# A minibinder for gp37

The target was protein gp37 from Paraburkholderia sp. WP4_3_2.

Target sequence: MSDPIHLAAMHECVDWVIVGGESGPHARPMHPTWALDLYEQCAGARVPFLFKQWGEWLPRTDVADIGARKPAGVWLSTEGHAYGDGLAAQREPGDGSMVRLGKKCAGRMLDGREHHAFPTVAA

Starting binder: GIRILRVVEKGEYLEIELEAPASELKKIFSEEFIEELKDYGDDLEFNNEIIILQKVDGRDYRAYIRIRR

A model of the two together, with the target as the first chain:
């Protein structure tokens, strides 16, 4: 993401953040740090964070071990440029290996857990 | 209902500000809402979004939505 979001710079107090990845035939991968950066800002500001879904593409590091299979994917730069197969040596240290498993299989586990926080209404 | 306050193109992004009751916010992800956005631009893809919500007057929310073009 070439224009990062800073919650502390928002005019009003932020009450809820929702992040989701692309689905469908032309879906593009979302870099894990784009979602994690917003999560960490939310955690620091005590703002509810909802991670909706990965979409079609999830990080290879989040794929459950299914034996010796190594599905092909892409390397994804932090600026959103996809290249290669995600298995060979990466060009930059921040590049993430992303695999396309489809929306159902990619799920919504971010950093090993679901993020399903909703804002509360004062009673 | 949903009130669209501002739609602005900023480089690779379309930025949308709107106000709605919490019960109406689920419509942001609906095909009906995407069809309403056609008046503000062609070829919109509502697939990669960041939604930031701020509570305003009473029970309404202001939503800041960023869509990659």
């Amino acid at each position: 993401m070439s224009d990062p979001i800073h919650l502390a710079a928002m005019h009003e107090c932020v009450d809820w953040v929702i992040v989701g990845g692309e689905s469908g035939p032309h879906a593009r991968p979302m870099h894990p740090t784009w979602a994690l950066d917003l999560y960490e800002q939310c955690a620091g500001a005590r703002v509810p964070f909802l991670f909706k879904q990965w979409g079609e593409w999830l990080p290879r590091t989040d794929v459950a071990d299914i034996g010796a299979r190594k599905p092909a994917g892409v390397w994804l730069s932090t600026e959103g440029h996809a290249y290669g197969d995600g298995l060979a040596a990466q060009r930059e240290p921040g590049d993430g290996s992303m695999v396309r498993l489809g929306k159902k299989c990619a799920g919504r586990m971010l950093d090993g857990r679901e993020h399903h926080a909703f804002p509360t209404v004062a009673a | 209902g949903i009130r669209i306050l501002r739609v602005v193109e900023k480089g690779e992004y379309l930025e949308i500000e709107l106000e709605a009751p919490a019960s109406e916010l689920k419509k942001i992800f609906s095909e009906e809402f995407i069809e309403e956005l056609k008046d503000y631009g062609d070829d919109l893809e509502f697939n990669n979004e960041i939604i930031i919500l701020q509570k305003v007057d009473g029970r309404d929310y202001r939503a800041y939505i960023r869509i990659r073009r």

All structures and binding outcomes described here were computed, and none was measured.

## Step 1: E49D/R68S

Binder E49 in strand 3 was shortened, and R68 in strand 4 became serine. Neither had assignable contacts, because the starting design could not be placed reliably on the target. Predicted affinity was lower, and the placement remained uncertain. The starting design stayed as the template, the best design so far and the basis for the next substitutions.

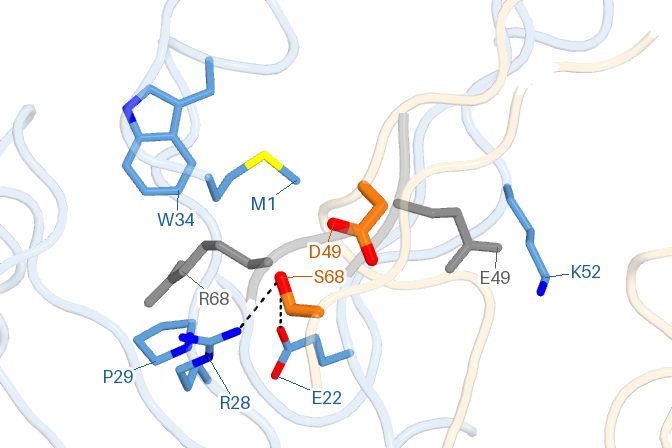
E49D/R68S near target E22, R28, W34 and K52, with old side chains in gray, new ones in orange and target residues in blue. Dashes in these pictures mark polar contacts in a single prediction; a bond that most other predictions lack is treated as absent in the text.

## Step 2: F46M/N47G

Two binder loop residues with no defined contacts, F46 and N47, became methionine and glycine. The pair was predicted to strengthen binding, and the variant became the template.

A definite complex emerged, in which binder M46 grazed target E22 and S23 and binder G47 formed a backbone hydrogen bond with target G21. The adjoining strand 3 paired with the target backbone between D15 and G20. Glycine's flexibility may have eased this pairing, although its effect was not separated from that of removing the aromatic ring.

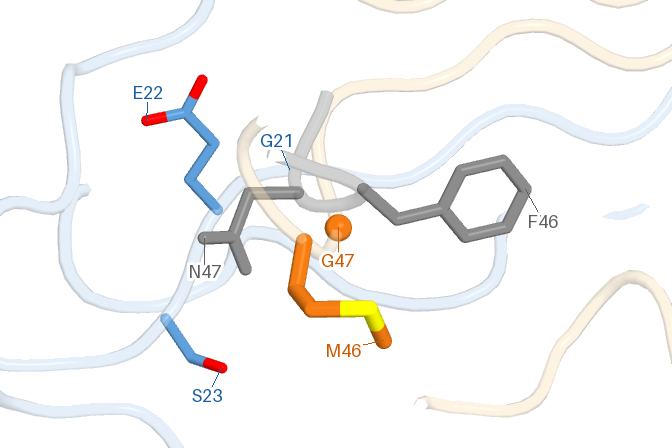
F46M/N47G with target G21, E22 and S23.

## Step 3: M46P/L53Q

Proline replaced binder M46, which lay lightly against target E22 and S23. Glutamine replaced L53 in strand 3, which rested on target W16 and bonded to the backbone of D15 and W16. The variant was expected to bind far less avidly than the template.

No reliable pose remained. Proline could have restricted the loop, and a polar amide was probably a poorer partner than leucine for the tryptophan ring.

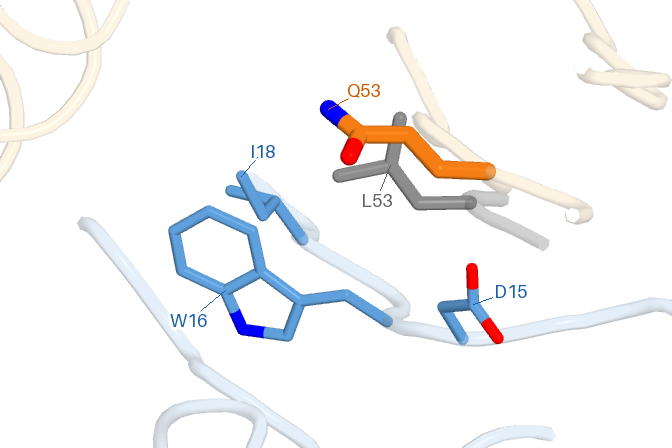
L53Q with target D15, W16 and I18.

## Step 4: I52T/L53A

Both substitutions trimmed side chains in strand 3. Binder I52 had sat among target I5, M10, V14 and V17, and binder L53 against target W16. The prediction put the variant far behind the template.

Its position on the target was unresolved. Threonine and alanine can still make backbone hydrogen bonds, so the result suggested that strand pairing needed support from nonpolar side chains.

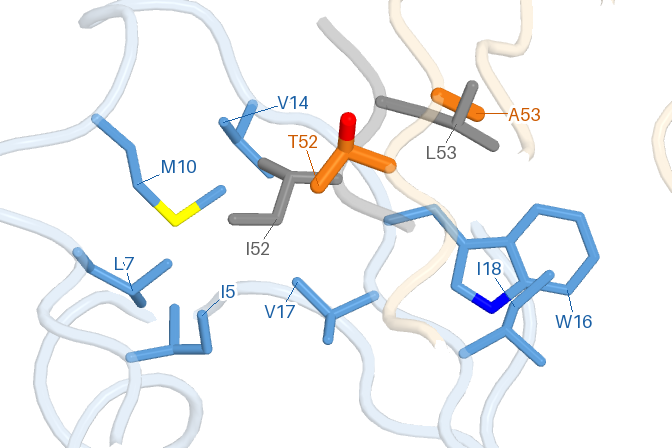
I52T/L53A with target I5, M10, V14, W16 and V17.

## Step 5: E49D/I52F/Y61F

Binder E49 had paired with the backbone of target G20 and formed a salt bridge to target K52. Binder I52 had occupied the patch around target M10, while Y61, in binder strand 4, had no persistent contact. With all three replaced, computed affinity was far lower.

The complex lost definition. A rigid phenyl ring may have fitted the isoleucine's site poorly, or aspartate may have been too short to reach the lysine.

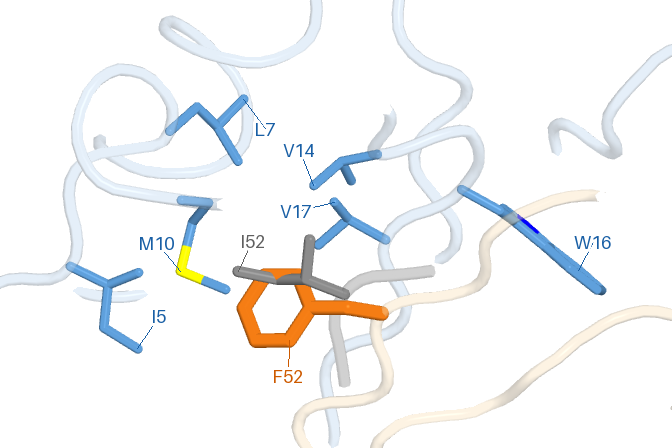
I52F with target I5, L7, M10, V14 and V17.

## Step 6: E49N/K55Y

This step removed two charges from strand 3. Binder E49 had engaged target G20 and K52, and the backbone of binder K55 had bonded to target D15. The substitutions were predicted to make binding much weaker.

No contacts could be assigned with confidence. Loss of charge attraction was a possible cause, but neither substitution was tried alone.

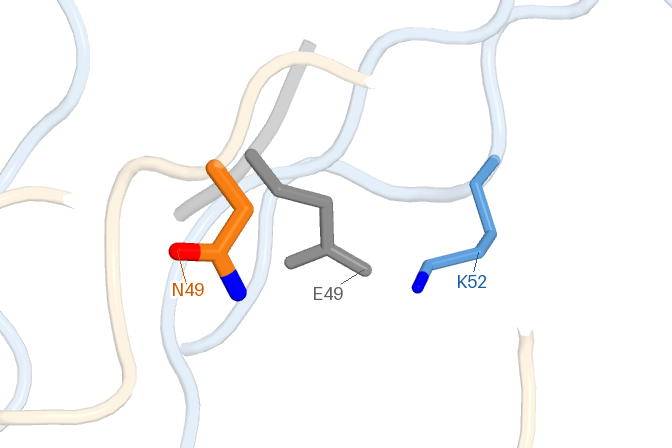
E49N with target K52, the variant overlaid on the template's pose.

## Step 7: I50V/R68F

Binder I50, in strand 3, had nestled against target M1, I5 and L38. Binder R68 had lain on target R28 and W34 and hydrogen-bonded to R28 and the backbone of P29 and G80. The variant was modelled as binding far less avidly than the template.

It found no dependable placement. Valine offered less nonpolar surface, and phenylalanine could not supply arginine's side-chain hydrogen bonds. Either loss might have mattered.

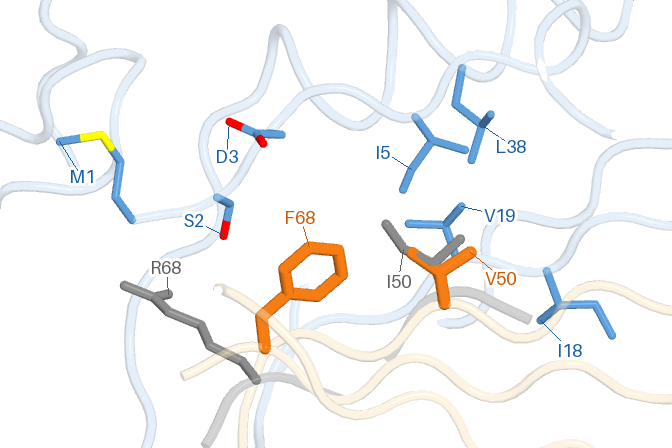
I50V/R68F with target M1, D3, I5, V19 and L38.

## Step 8: Y13I/Y64F

Two binder tyrosines were replaced. Y13, in strand 2, had leaned on target D3 and hydrogen-bonded to it, while Y64, in strand 4, had only brushed target I5. The variant was expected to fall behind the template.

Both hydroxyl groups were gone, but the pose was too uncertain to show whether that explained the decline.

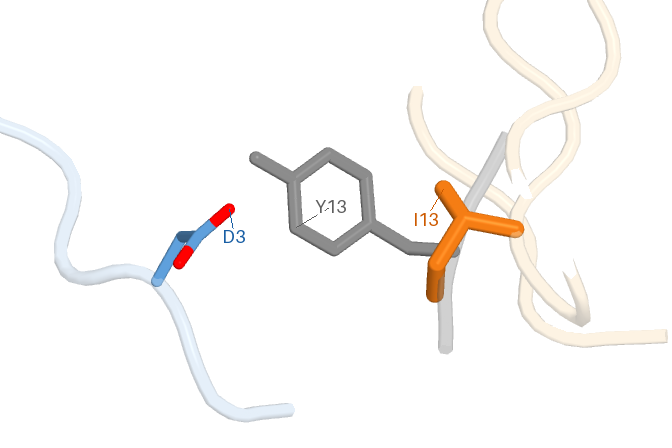
Y13I with target D3.

## Step 9: E49D/Q54F

Binder E49, the partner of target G20 and K52, again became aspartate. Phenylalanine replaced Q54 in strand 3, which had touched target E12 and V14 and bonded to the backbone of the former. Predicted affinity was far lower than the template's.

The binding geometry became unclear. Loss of the glutamine's hydrogen bond was a plausible contributor. E49D had now appeared in three unfavorable variants, but always with other substitutions.

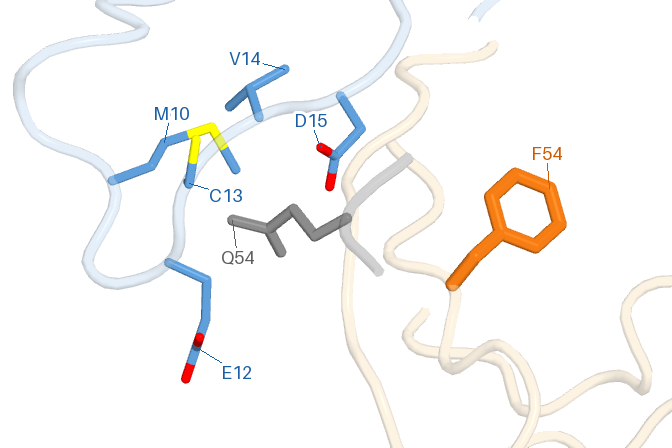
Q54F with target M10, E12 and V14, the variant overlaid on the template's pose.

## Step 10: E12Q/E49R

Binder E12, a loop residue hydrogen-bonded to target S2, was neutralized, and the charge of binder E49 beside target K52 was reversed. On this prediction, the pair weakened binding.

No trustworthy complex resulted. Repulsion between the new arginine and the target lysine may have contributed.

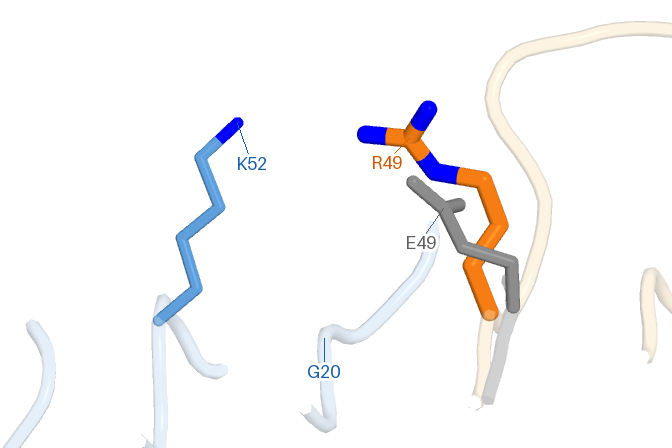
E49R with target G20 and K52.

## Step 11: Y13R/R69N

Arginine replaced binder Y13 beside target D3. Asparagine replaced the binder's terminal R69, whose backbone had bonded to target R28. The variant was predicted to bind less avidly than the template.

Although arginine could in principle pair with the aspartate, the pose was unsettled and offered no explanation for the result.

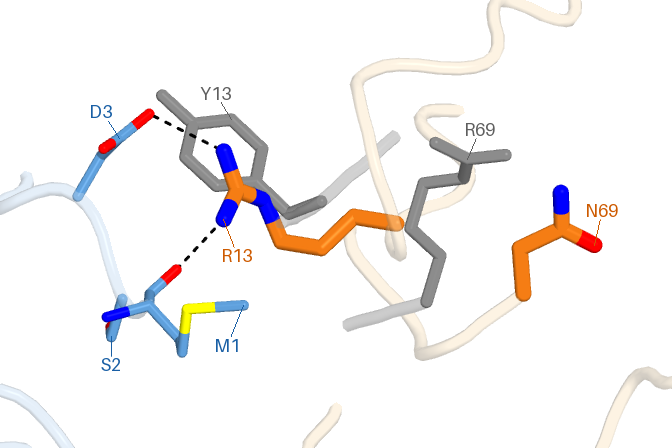
Y13R/R69N with target M1, S2 and D3.

## Step 12: K55F/R66Q

Binder K55 had reached target D15 through its backbone. Binder R66, in strand 4, had formed a salt bridge and a hydrogen bond with target D3 and rested on target I5. The computed ranking placed the variant behind the template.

Its contacts were indeterminate. Both substitutions removed positive charge near target aspartates, which may have reduced attraction.

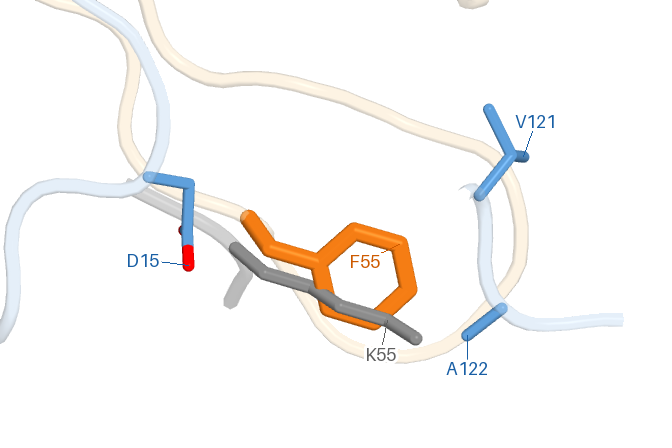
K55F with target D15, V121 and A122.

## Step 13: I51F/R69K

Both binder residues had made backbone hydrogen bonds, I51 in strand 3 to target I18 and R69 to target R28. Predicted affinity was similar, and the template was kept.

Binder F51 preserved the pairing and added packing on target I18, whereas K69 made no lasting contact. The binder also lost the packing of Y13 and R66 and the backbone bond from R68 to target R28. Gains and losses may have cancelled.

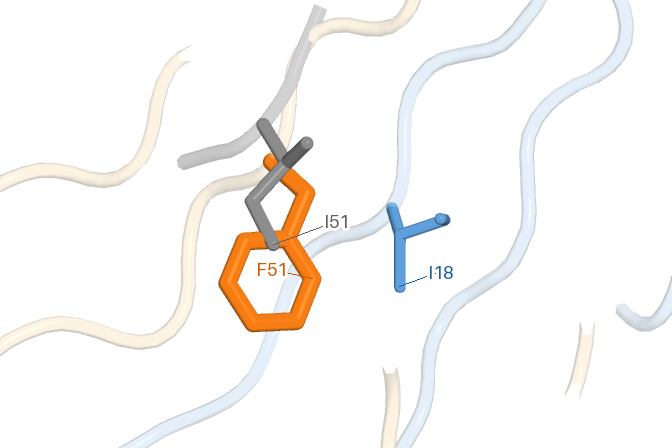
I51F with target I18.

## Step 14: F29R/K55R/G58E

Binder F29, in helix 1, had pressed against target I18. Binder K55 had its backbone bond to target D15, and the loop residue G58 had no regular partner. Together the substitutions were predicted to make binding much stronger, and all three entered the template.

Binder R29 kept the contact with target I18, reached F118 and made a backbone hydrogen bond to K52. Binder R55 and E58 behaved like their predecessors. Elsewhere, binder L25 met target W16, binder N48 met target G21, and binder E31 formed a salt bridge with target K103, while binder Y13 released target D3. Arginine's long aliphatic stem can pack on nonpolar groups, and the helices may have seated more closely, but no variant isolated F29R.

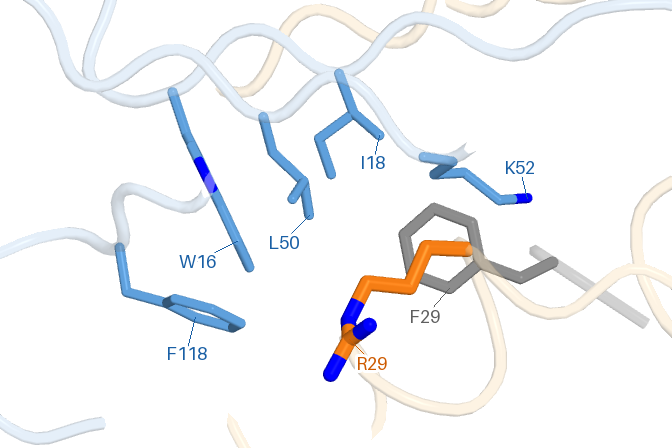
F29R with target W16, I18, L50, K52 and F118.

## Step 15: M46G/E49Y

Binder M46, which by then rested on target S23, became glycine. Tyrosine replaced binder E49, which lay on target G20 and was salt-bridged to K52. The variant was expected to bind far more avidly and became the template.

Binder G46 skimmed target E22 and R28. Binder Y49 retained the backbone bond and packing with target G20, so the salt bridge was dispensable in this setting. Glycine leaves a strand surface exposed, and an aromatic ring may have covered it better than the side chains tried earlier. A more flexible loop could also have helped.

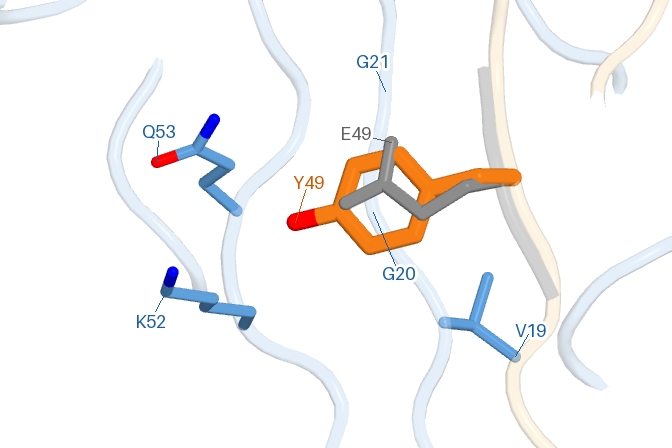
E49Y with target V19, G20, G21 and K52.

## Step 16: E31N/I50W

In the new template, binder E31 in helix 2 hydrogen-bonded to target Q53, and binder I50 touched target I5 and L38. The variant was predicted to trail the template.

Yet binder N31 bonded to both target K52 and Q53, and binder W50 additionally reached target M1 and V19. Binder I52 exchanged target I5 for L7 and V17, hinting that the bulky indole had shifted the neighboring packing. The contacts alone did not explain the decline.

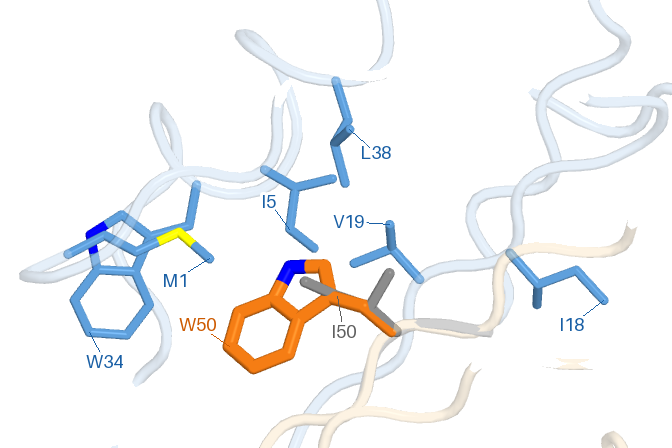
I50W with target M1, I5, V19, W34 and L38.

## Step 17: E12F/G47M/R68L

Binder E12 had bonded to target S2, and binder G47 had lightly touched target E22 and R28. Binder R68 had a salt bridge to target E22, hydrogen bonds to R28 and P29, and packing on R28 and W34. Computed affinity was far lower than the template's.

Binder F12 and M47 only grazed target S2 and E22, respectively, and binder L68 kept just target W34. Binder Y13 moved from target M1 to D3, and binder N48 switched its hydrogen bond from target E22 to R28. Loss of the arginine's polar network was a likely contributor, though the other substitutions could have shared the cost.

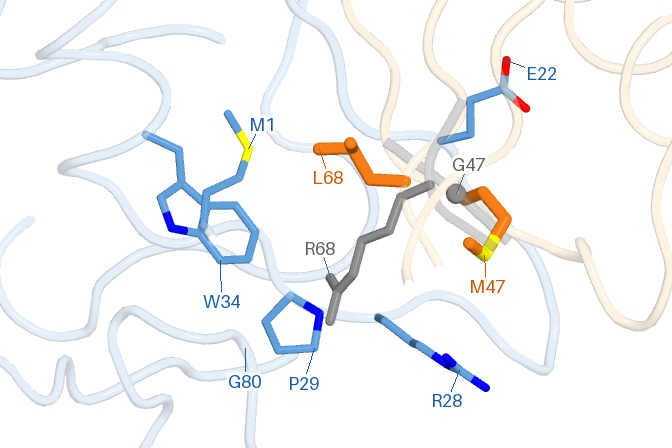
G47M/R68L with target E22, R28, P29 and W34.

## The resulting design

The best design was that of step 15, predicted to bind far better than the start through a confidently modelled interface. It carried F29R/F46G/N47G/E49Y/K55R/G58E.

Final binder: GIRILRVVEKGEYLEIELEAPASELKKIRSEEFIEELKDYGDDLEGGNYIIILQRVDERDYRAYIRIRR

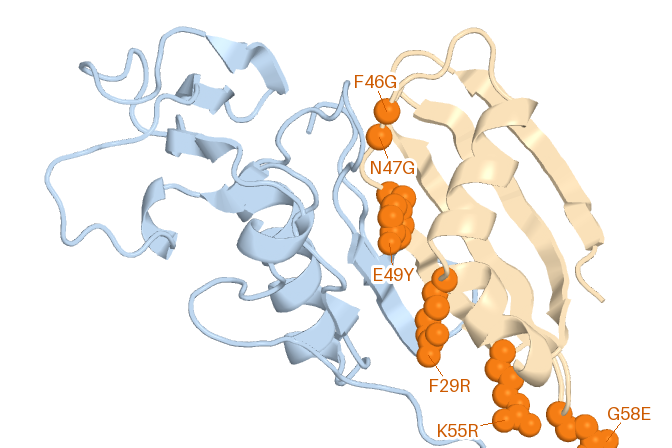
The final complex, with the target in pale blue, the binder in pale orange and side chains that differ from the start as orange spheres.

## What the target asked of a binder

The predictions favored a binder strand, residues 49 to 55, paired with the target backbone from D15 to G20. Aliphatic side chains supported it: I50 on target I5 and L38, I52 on target I5, M10 and V14, and L53 on target W16. Tyrosine suited binder position 49, over target G20, and position 51 accepted isoleucine or phenylalanine.

Around this strand, the favored binder had glycines at 46 and 47, with L25 and the long side chain of R29 covering the target's W16, I18 and F118 surface. It kept arginines at 66 and 68, which combined packing with salt bridges to target D3 and E22.

The predictions disfavored variants that shrank or enlarged binder I50 or I52, made L53 small or polar, or replaced R66 or R68. The same held for proline at 46, methionine at 47, phenylalanine at 54, an aromatic ring at 55, and aspartate, asparagine or arginine at 49. Because every step combined substitutions, these preferences at single positions remained inferences.